The starting design was an antibody Fv set against the helices and nearby loops of large ribosomal subunit protein uL18c. All structures and effects on binding described here came from computational prediction, not from laboratory tests.

Target: MINDIKQLHKRYRLLVHLSNNHVYAQIIDDLNNRTVLSVSTLTPQVKSKLSITCNKKAAELVGEYVAQQALNFGIRNVVFDRGRKLYHGKVEVLANSARSFGLKF

Starting design: VH: EVQLQQSGTVLARPGTSVKMSCKASGYTFTSYDMHWVKQRPGQGLEWIGSIDPYNGILNYKQKFKGKAKLTAVTSASTAYMEVNSLTNEDSAVYYCTRLEISFALDYWGQGTLVTVSA VL: DIQMTQTTSSLSASLGDRVTIGCRASQDVVKQVNWYQQKPDGAVRLLIYYASRLQSGVPSRFSGSGSGTHFSLTISNLEQEDIGTYFCHQTVRYPWTFGSGTKLEIK

Structure prediction before any mutation:
Amino acid sequence: MINDIKQLHKRYRLLVHLSNNHVYAQIIDDLNNRTVLSVSTLTPQVKSKLSITCNKKAAELVGEYVAQQALNFGIRNVVFDRGRKLYHGKVEVLANSARSFGLKF
Amino acid sequence: EVQLQQSGTVLARPGTSVKMSCKASGYTFTSYDMHWVKQRPGQGLEWIGSIDPYNGILNYKQKFKGKAKLTAVTSASTAYMEVNSLTNEDSAVYYCTRLEISFALDYWGQGTLVTVSA
Amino acid sequence: DIQMTQTTSSLSASLGDRVTIGCRASQDVVKQVNWYQQKPDGAVRLLIYYASRLQSGVPSRFSGSGSGTHFSLTISNLEQEDIGTYFCHQTVRYPWTFGSGTKLEIK
Repeated sequence: MINDIKQLHKRYRLLVHLSNNHVYAQIIDDLNNRTVLSVSTLTPQVKSKLSITCNKKAAELVGEYVAQQALNFGIRNVVFDRGRKLYHGKVEVLANSARSFGLKF
Repeated sequence: EVQLQQSGTVLARPGTSVKMSCKASGYTFTSYDMHWVKQRPGQGLEWIGSIDPYNGILNYKQKFKGKAKLTAVTSASTAYMEVNSLTNEDSAVYYCTRLEISFALDYWGQGTLVTVSA
Repeated sequence: DIQMTQTTSSLSASLGDRVTIGCRASQDVVKQVNWYQQKPDGAVRLLIYYASRLQSGVPSRFSGSGSGTHFSLTISNLEQEDIGTYFCHQTVRYPWTFGSGTKLEIK
């Protein structure tokens, strides 16, 4: 019973946050209330590939990297959480990139 | 311009340890994970594990946990792998290789040959 | 663990030939397959990443395709320098695994 209920609820959440200068993505374990993965344009592996950290290319790269990291940790199914941001522009690019690299949401 | 220079050939006895090095140049060492790959004579490639030199986070293939130890010294732009309790099964070429953000191993060291014999 | 299978262990072809090397994953790896060339002296280089993307500095006669569980590397217009062993590699899930390799000889 309890295991069936947990399977019906998405445990992991892809949280996206945009600041004026940076793009952030986190994988949140809502069962244990903790962050499993955190990727942003401040992450050295991401930042080293960018001259501009707040555009659509940056969002695409963050989405790609967070998805690949999540898959390697065995996390494929997530609930997408854009916070208060509308689903357009950079948020949409990040989401599409994450889906193309194998995250399901 | 990116180069990974590995330490030289090691002839070792069973039961001893070997520590090999991988010196990086031509890029920012802390911006790329370093991976290690084993190749036994006449055989394919086997992933050992990785280290993130920025924060020290490690990943190991299960069979190498406790067998291989990965470290990095950022001031020297050098990654190390120590393999303990050597047996004939450890005789191999060991490669260090850099992980690009695309999750591809884009630059490889020349390999370190380890030969274990009685 | 995800097993990567290259059923052809060796092949021989003539200069100028077009060859295709296959690779099969035991589970869905999306497009997270890379191809590497190992020269006879042991030097390894990346050719193709993300199934079909050509690495900078690699000749355009190399190409890759596939998704899911079936992947291939194609070499058109074979040259002498293409002698070596070719490995596929999945990076979708730890532990990362390579195919057993396909040795290419040119006659």

Residues marked HC (heavy chain) or LC (light chain) belong to the binder, and all others to the target; numbering is sequential along each chain. The HC loops covered Pro44 to Lys49 and Tyr65 to Gln69. The third LC loop ran alongside Asn72, while the other LC loops reached Gln68, Arg76 and Ser100 to Gly102. Each variant was compared with the best design so far, called the parent sequence.

The first variant was HC Ser31Tyr + LC Gln32Asn. The serine had grazed Pro44, Gln45 and Ser48, and the glutamine had packed against and hydrogen-bonded to Gln68. In this mutant, predicted binding was diminished. The tyrosine packed on Pro44 and Ser48, but the shorter asparagine scarcely reached Gln68, a loss that may have outweighed the gain.

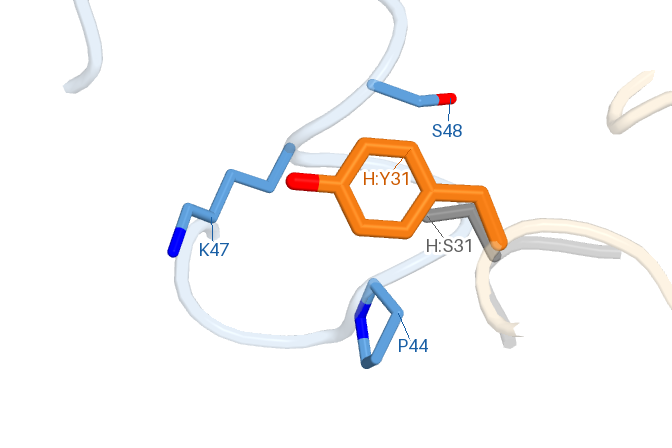
HC Ser31Tyr beside Pro44, Lys47 and Ser48, with the old side chain gray, the new one orange and target residues blue. Here and below, any dashes link polar atoms that lie close in one sampled model; a bond that most other predictions lack is treated as absent in the text.

HC Tyr54Phe + HC Ile101Val + HC Phe103Pro + LC Arg93Lys altered residues that had contacted, respectively, Pro44; Val46, Lys49, Tyr65 and Gln68; Tyr65, Gln68 and Gln69; and Asn72 and Gly74. For predicted binding, the combination was strongly detrimental. No reliable pose emerged. Valine offers less packing surface and proline constrains the backbone, so the third HC loop may have lost its fit.

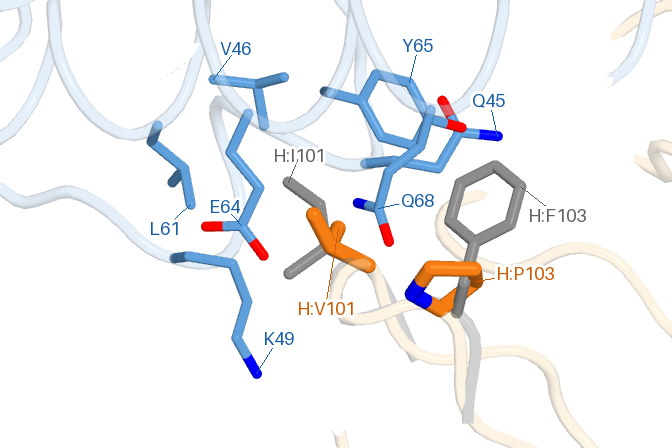
HC Ile101Val + HC Phe103Pro, overlaid on the parent's pose near Val46, Lys49, Tyr65 and Gln68.

In LC Val92Ile + LC Tyr94His, the valine had rested on Leu71, and both old residues had hydrogen-bonded to Asn72. Predicted affinity fell far below that of the parent sequence. The binder could not be placed with confidence; perhaps the smaller, more polar histidine supported the loop poorly against Asn72.

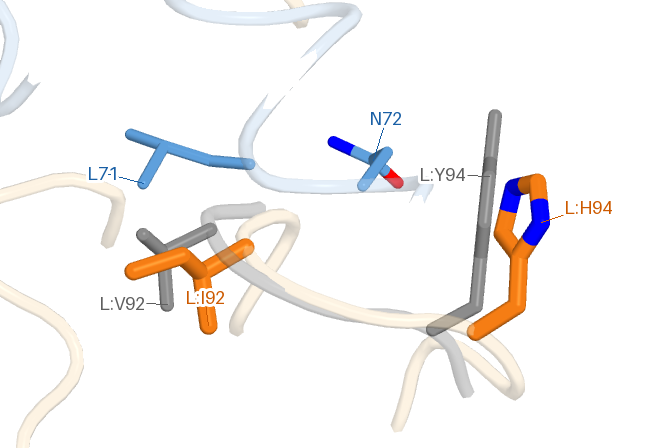
LC Val92Ile + LC Tyr94His near Leu71 and Asn72.

HC Glu100Ala + LC Thr91Gln replaced the salt-bridge partner of Lys49 and a residue with a backbone hydrogen bond to Asn72. Grafting the pair onto the parent sequence greatly loosened its predicted grip. The pose became uncertain, plausibly because alanine cannot balance the lysine's charge, although the glutamine may have contributed.

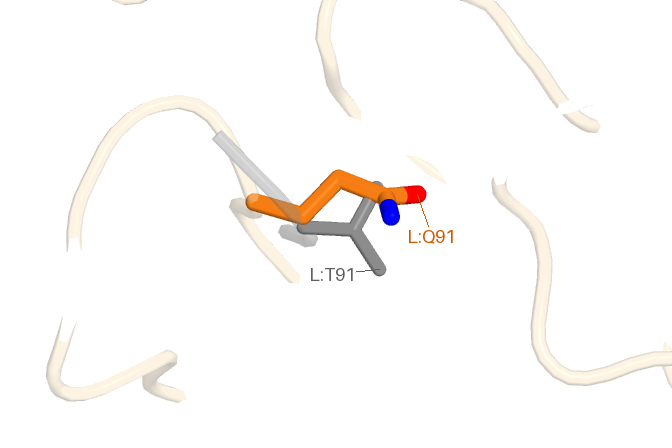
LC Thr91Gln, with no target residue close enough to draw.

Next came HC Thr30Ser + HC Ser31Asn + HC Phe103Met + LC Tyr94Gln. The first two positions had brushed Pro44 and Gln45, while the aromatic residues had packed on the helix spanning Tyr65 to Asn72. Modelled binding was sharply diminished. No dependable complex formed, possibly because flexible side chains had replaced flat rings in both central loops.

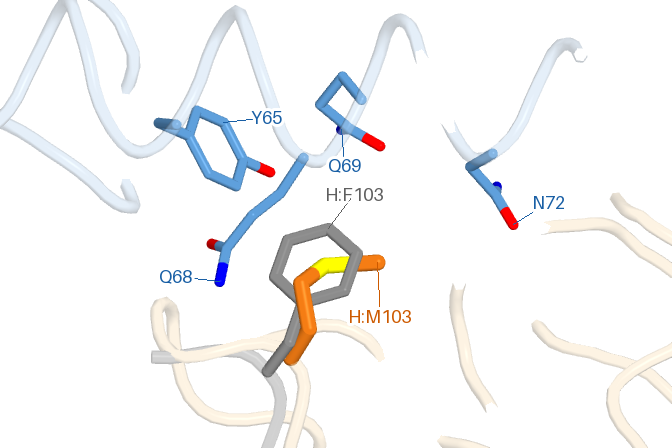
HC Phe103Met near Tyr65, Gln68, Gln69 and Asn72.

HC Phe103Tyr + LC Tyr94Thr changed the same rings, one lying on Tyr65, Gln68 and Gln69, the other on Asn72. For binding, this was predicted to be highly detrimental. Again the pose was unresolved. Every variant lacking a six-membered ring at LC 94 had now fared badly, suggesting that the ring mattered, though it was never changed alone.

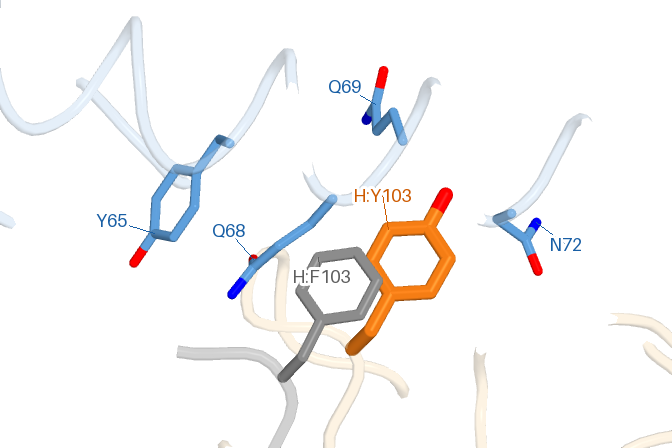
HC Phe103Tyr near Tyr65, Gln68, Gln69 and Asn72.

In HC Asp52Asn + HC Ile57Gln, the aspartate had only skimmed Gln45, and the isoleucine had made no lasting contact. Predicted affinity increased, and this variant became the parent sequence. The asparagine still skimmed Gln45 and the glutamine just reached Phe73, contacts too faint to explain the gain.

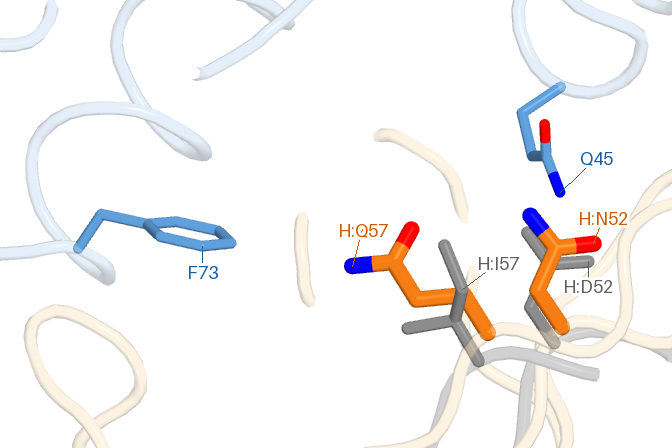
HC Asp52Asn + HC Ile57Gln near Gln45 and Phe73.

HC Ala104Gly + LC Tyr94Phe changed an alanine with no steady target contact and the tyrosine on Asn72. Grafting them in left the predicted grip about the same, so they were not retained. The phenylalanine packed on Asn72 and Phe73, suggesting that the hydroxyl was dispensable. HC Ser102 gained a hydrogen bond to Glu64, but HC Tyr32 lost its bond to Lys49 and HC Phe103 left Tyr65 and Gln68.

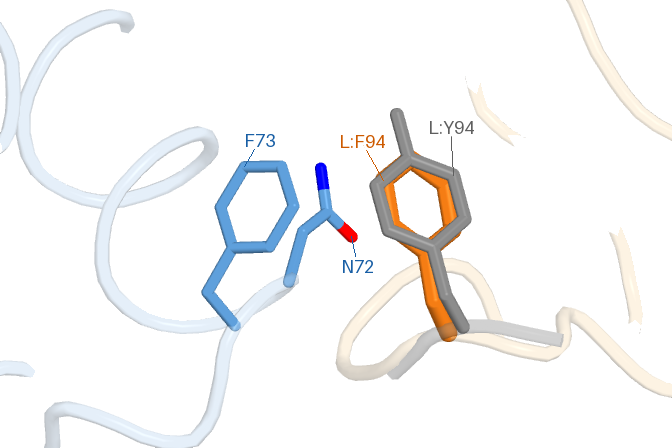
LC Tyr94Phe beside Asn72 and Phe73.

HC Ala104Gly + LC Thr91Ser paired the same alanine mutation with a change to the threonine whose backbone bonded to Asn72. Predicted binding was roughly preserved, and the parent sequence stayed. The serine only grazed Asn72. The same HC contacts shifted as before, pointing to the shared glycine, which probably let its loop resettle.

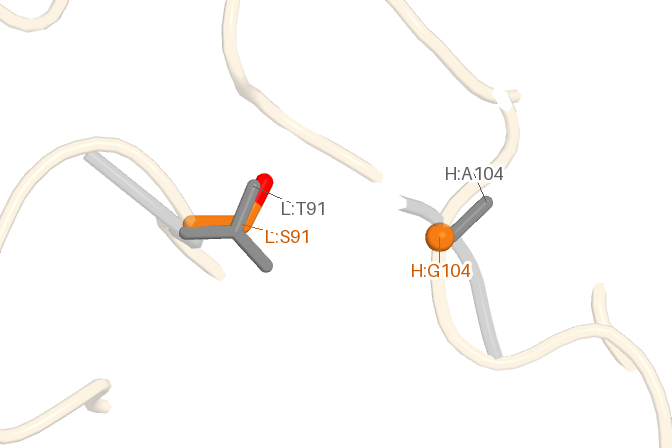
HC Ala104Gly + LC Thr91Ser, with no target residue close enough to draw.

In HC Ser31Tyr + HC Tyr54Trp + HC Glu100Gln + HC Ile101Met, the first two positions had bordered Pro44, the glutamate had paired with Lys49, and the isoleucine had lain among Val46, Lys49, Leu61 and Tyr65. For predicted binding, the set was severely detrimental. Both new rings packed on Pro44 and the methionine spread to Gln45 and Glu64, but the glutamine made no stable contact and HC Tyr32 lost its bond to Lys49. Extra packing apparently could not replace the salt bridge.

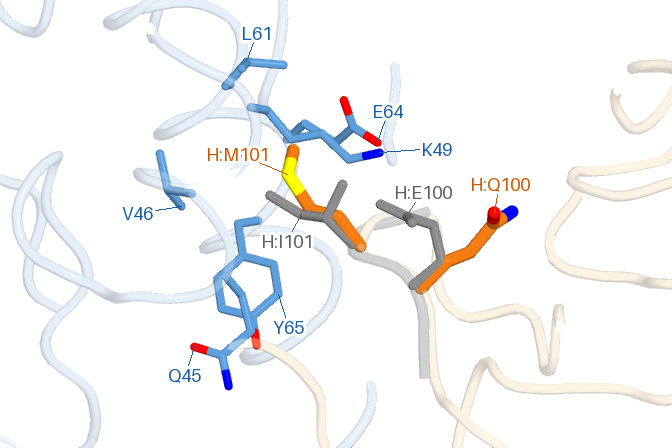
HC Glu100Gln + HC Ile101Met near Val46, Lys49, Leu61 and Tyr65.

LC Arg93Lys + LC Trp96Tyr exchanged two hydrogen-bonding partners of Asn72, the arginine also having packed on Asn72 and Gly74. Computed affinity roughly matched the parent sequence, which was kept. The lysine made only glancing contacts, but the tyrosine bonded to and packed on Asn72, probably filling the tryptophan's role.

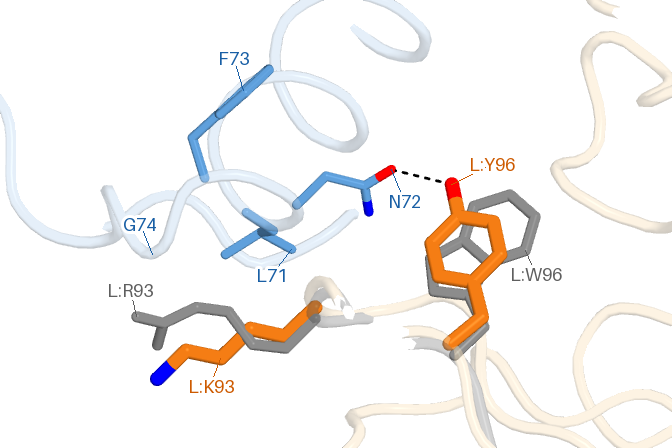
LC Arg93Lys + LC Trp96Tyr near Leu71, Asn72, Phe73 and Gly74.

HC Thr30Ile + LC Val30Ile + LC Thr91Ser + LC Tyr94Phe altered two residues bonded to Asn72 (LC 91 and 94), a threonine grazing Pro44 and Gln45, and a valine that by then barely reached Arg76. Grafting them onto the parent sequence improved its predicted grip, and all were carried forward. LC Ile30 packed on Leu71, Arg76 and Gly102, LC Phe94 added Phe73, and the bonds to Asn72 persisted; HC Ile30 remained peripheral. Fuller nonpolar packing was a likely reason, though no mutation could be credited alone.

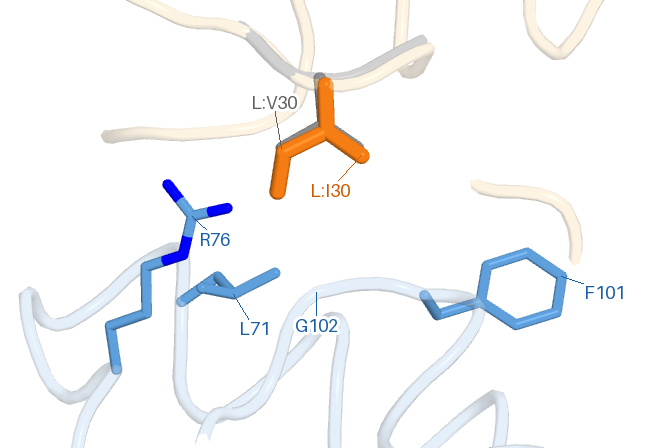
LC Val30Ile among Leu71, Arg76, Phe101 and Gly102.

In HC Gln57Tyr + LC Trp96Gln, the glutamine had brushed Phe73, and the tryptophan had bonded to and packed on Asn72. This mutant's predicted binding was diminished. The tyrosine packed on Phe73, but LC Gln96 lost contact, and backbone hydrogen bonds from LC Arg93 and LC Phe94 to Asn72 disappeared. An aromatic residue at LC 96 probably braced the loop.

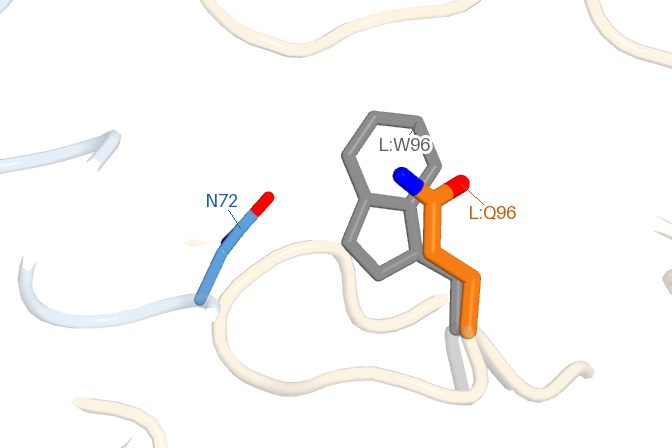
LC Trp96Gln near Asn72.

HC Gln57Ile + HC Phe103Lys changed the glutamine near Phe73 and the ring lying on Tyr65, Gln68, Gln69 and Asn72. For predicted binding, the pair was about neutral and was not kept. Neither new residue held the target, but HC Ile30, HC Asn52 and HC Ile101 gained contacts with Gln45, perhaps in compensation. The HC 103 ring thus appeared less necessary than earlier variants had suggested.

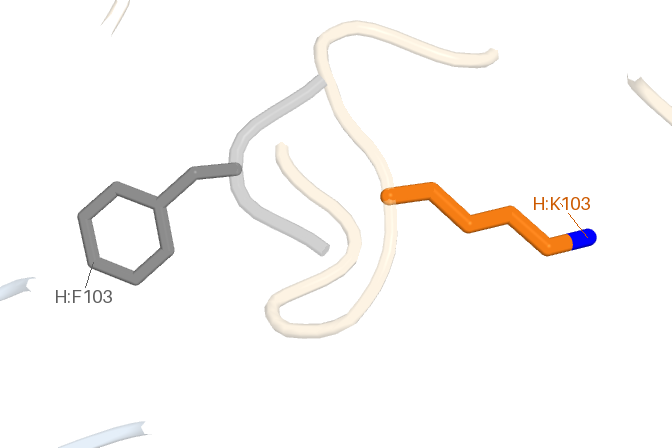
HC Phe103Lys, with the old binder overlaid on the new pose and no target residue close enough to draw.

HC Ile101Leu + LC Tyr50Asn + LC Ser91His + LC Val92Ile replaced residues contacting, respectively, the patch around Val46 and Tyr65; Ser100 and Phe101; Asn72; and Leu71 and Asn72. Predicted affinity stayed level with the parent sequence, which was retained. The asparagine lost the bond to Ser100, but the leucine covered the same patch and LC 91 and 92 still bonded to Asn72, which may have sufficed. This tolerance of LC Ile92 cast further suspicion on LC Tyr94His in their earlier pairing.

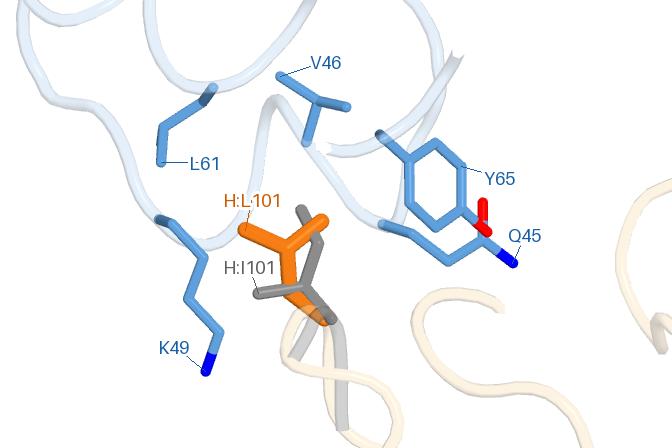
HC Ile101Leu among Gln45, Val46, Lys49, Leu61 and Tyr65.

The best design overall carried HC Thr30Ile + HC Asp52Asn + HC Ile57Gln + LC Val30Ile + LC Thr91Ser + LC Tyr94Phe. It was predicted to bind far better than the starting design, with a confidently modelled interface.

Final design: VH: EVQLQQSGTVLARPGTSVKMSCKASGYTFISYDMHWVKQRPGQGLEWIGSINPYNGQLNYKQKFKGKAKLTAVTSASTAYMEVNSLTNEDSAVYYCTRLEISFALDYWGQGTLVTVSA VL: DIQMTQTTSSLSASLGDRVTIGCRASQDVIKQVNWYQQKPDGAVRLLIYYASRLQSGVPSRFSGSGSGTHFSLTISNLEQEDIGTYFCHQSVRFPWTFGSGTKLEIK

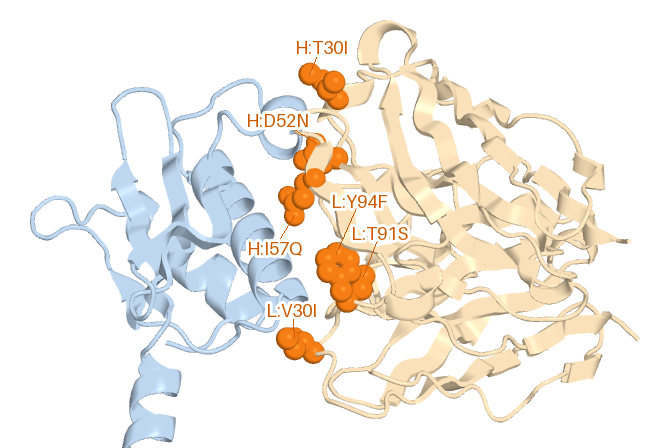
The final complex, with the target pale blue, the binder pale orange and side chains that differ from the start as orange spheres.

The predictions favored a binder that met Lys49 with a negative charge at HC 100 and covered Val46, Leu61 and Tyr65 with isoleucine or leucine at HC 101. Asn72 was best held by backbone hydrogen bonds from LC 91 to 94, supported by phenylalanine or tyrosine at LC 94 and tryptophan or tyrosine at LC 96. Isoleucine at LC 30 suited the surface around Leu71, Arg76 and Gly102, beside the untested salt bridge from LC Asp28 to Arg76. The predictions argued against neutralizing HC Glu100, trading the LC 94 or LC 96 rings for smaller polar groups, or relying on added bulk near Pro44 or Phe73 to offset losses elsewhere. Because mutations always came in groups, these preferences remained inferences.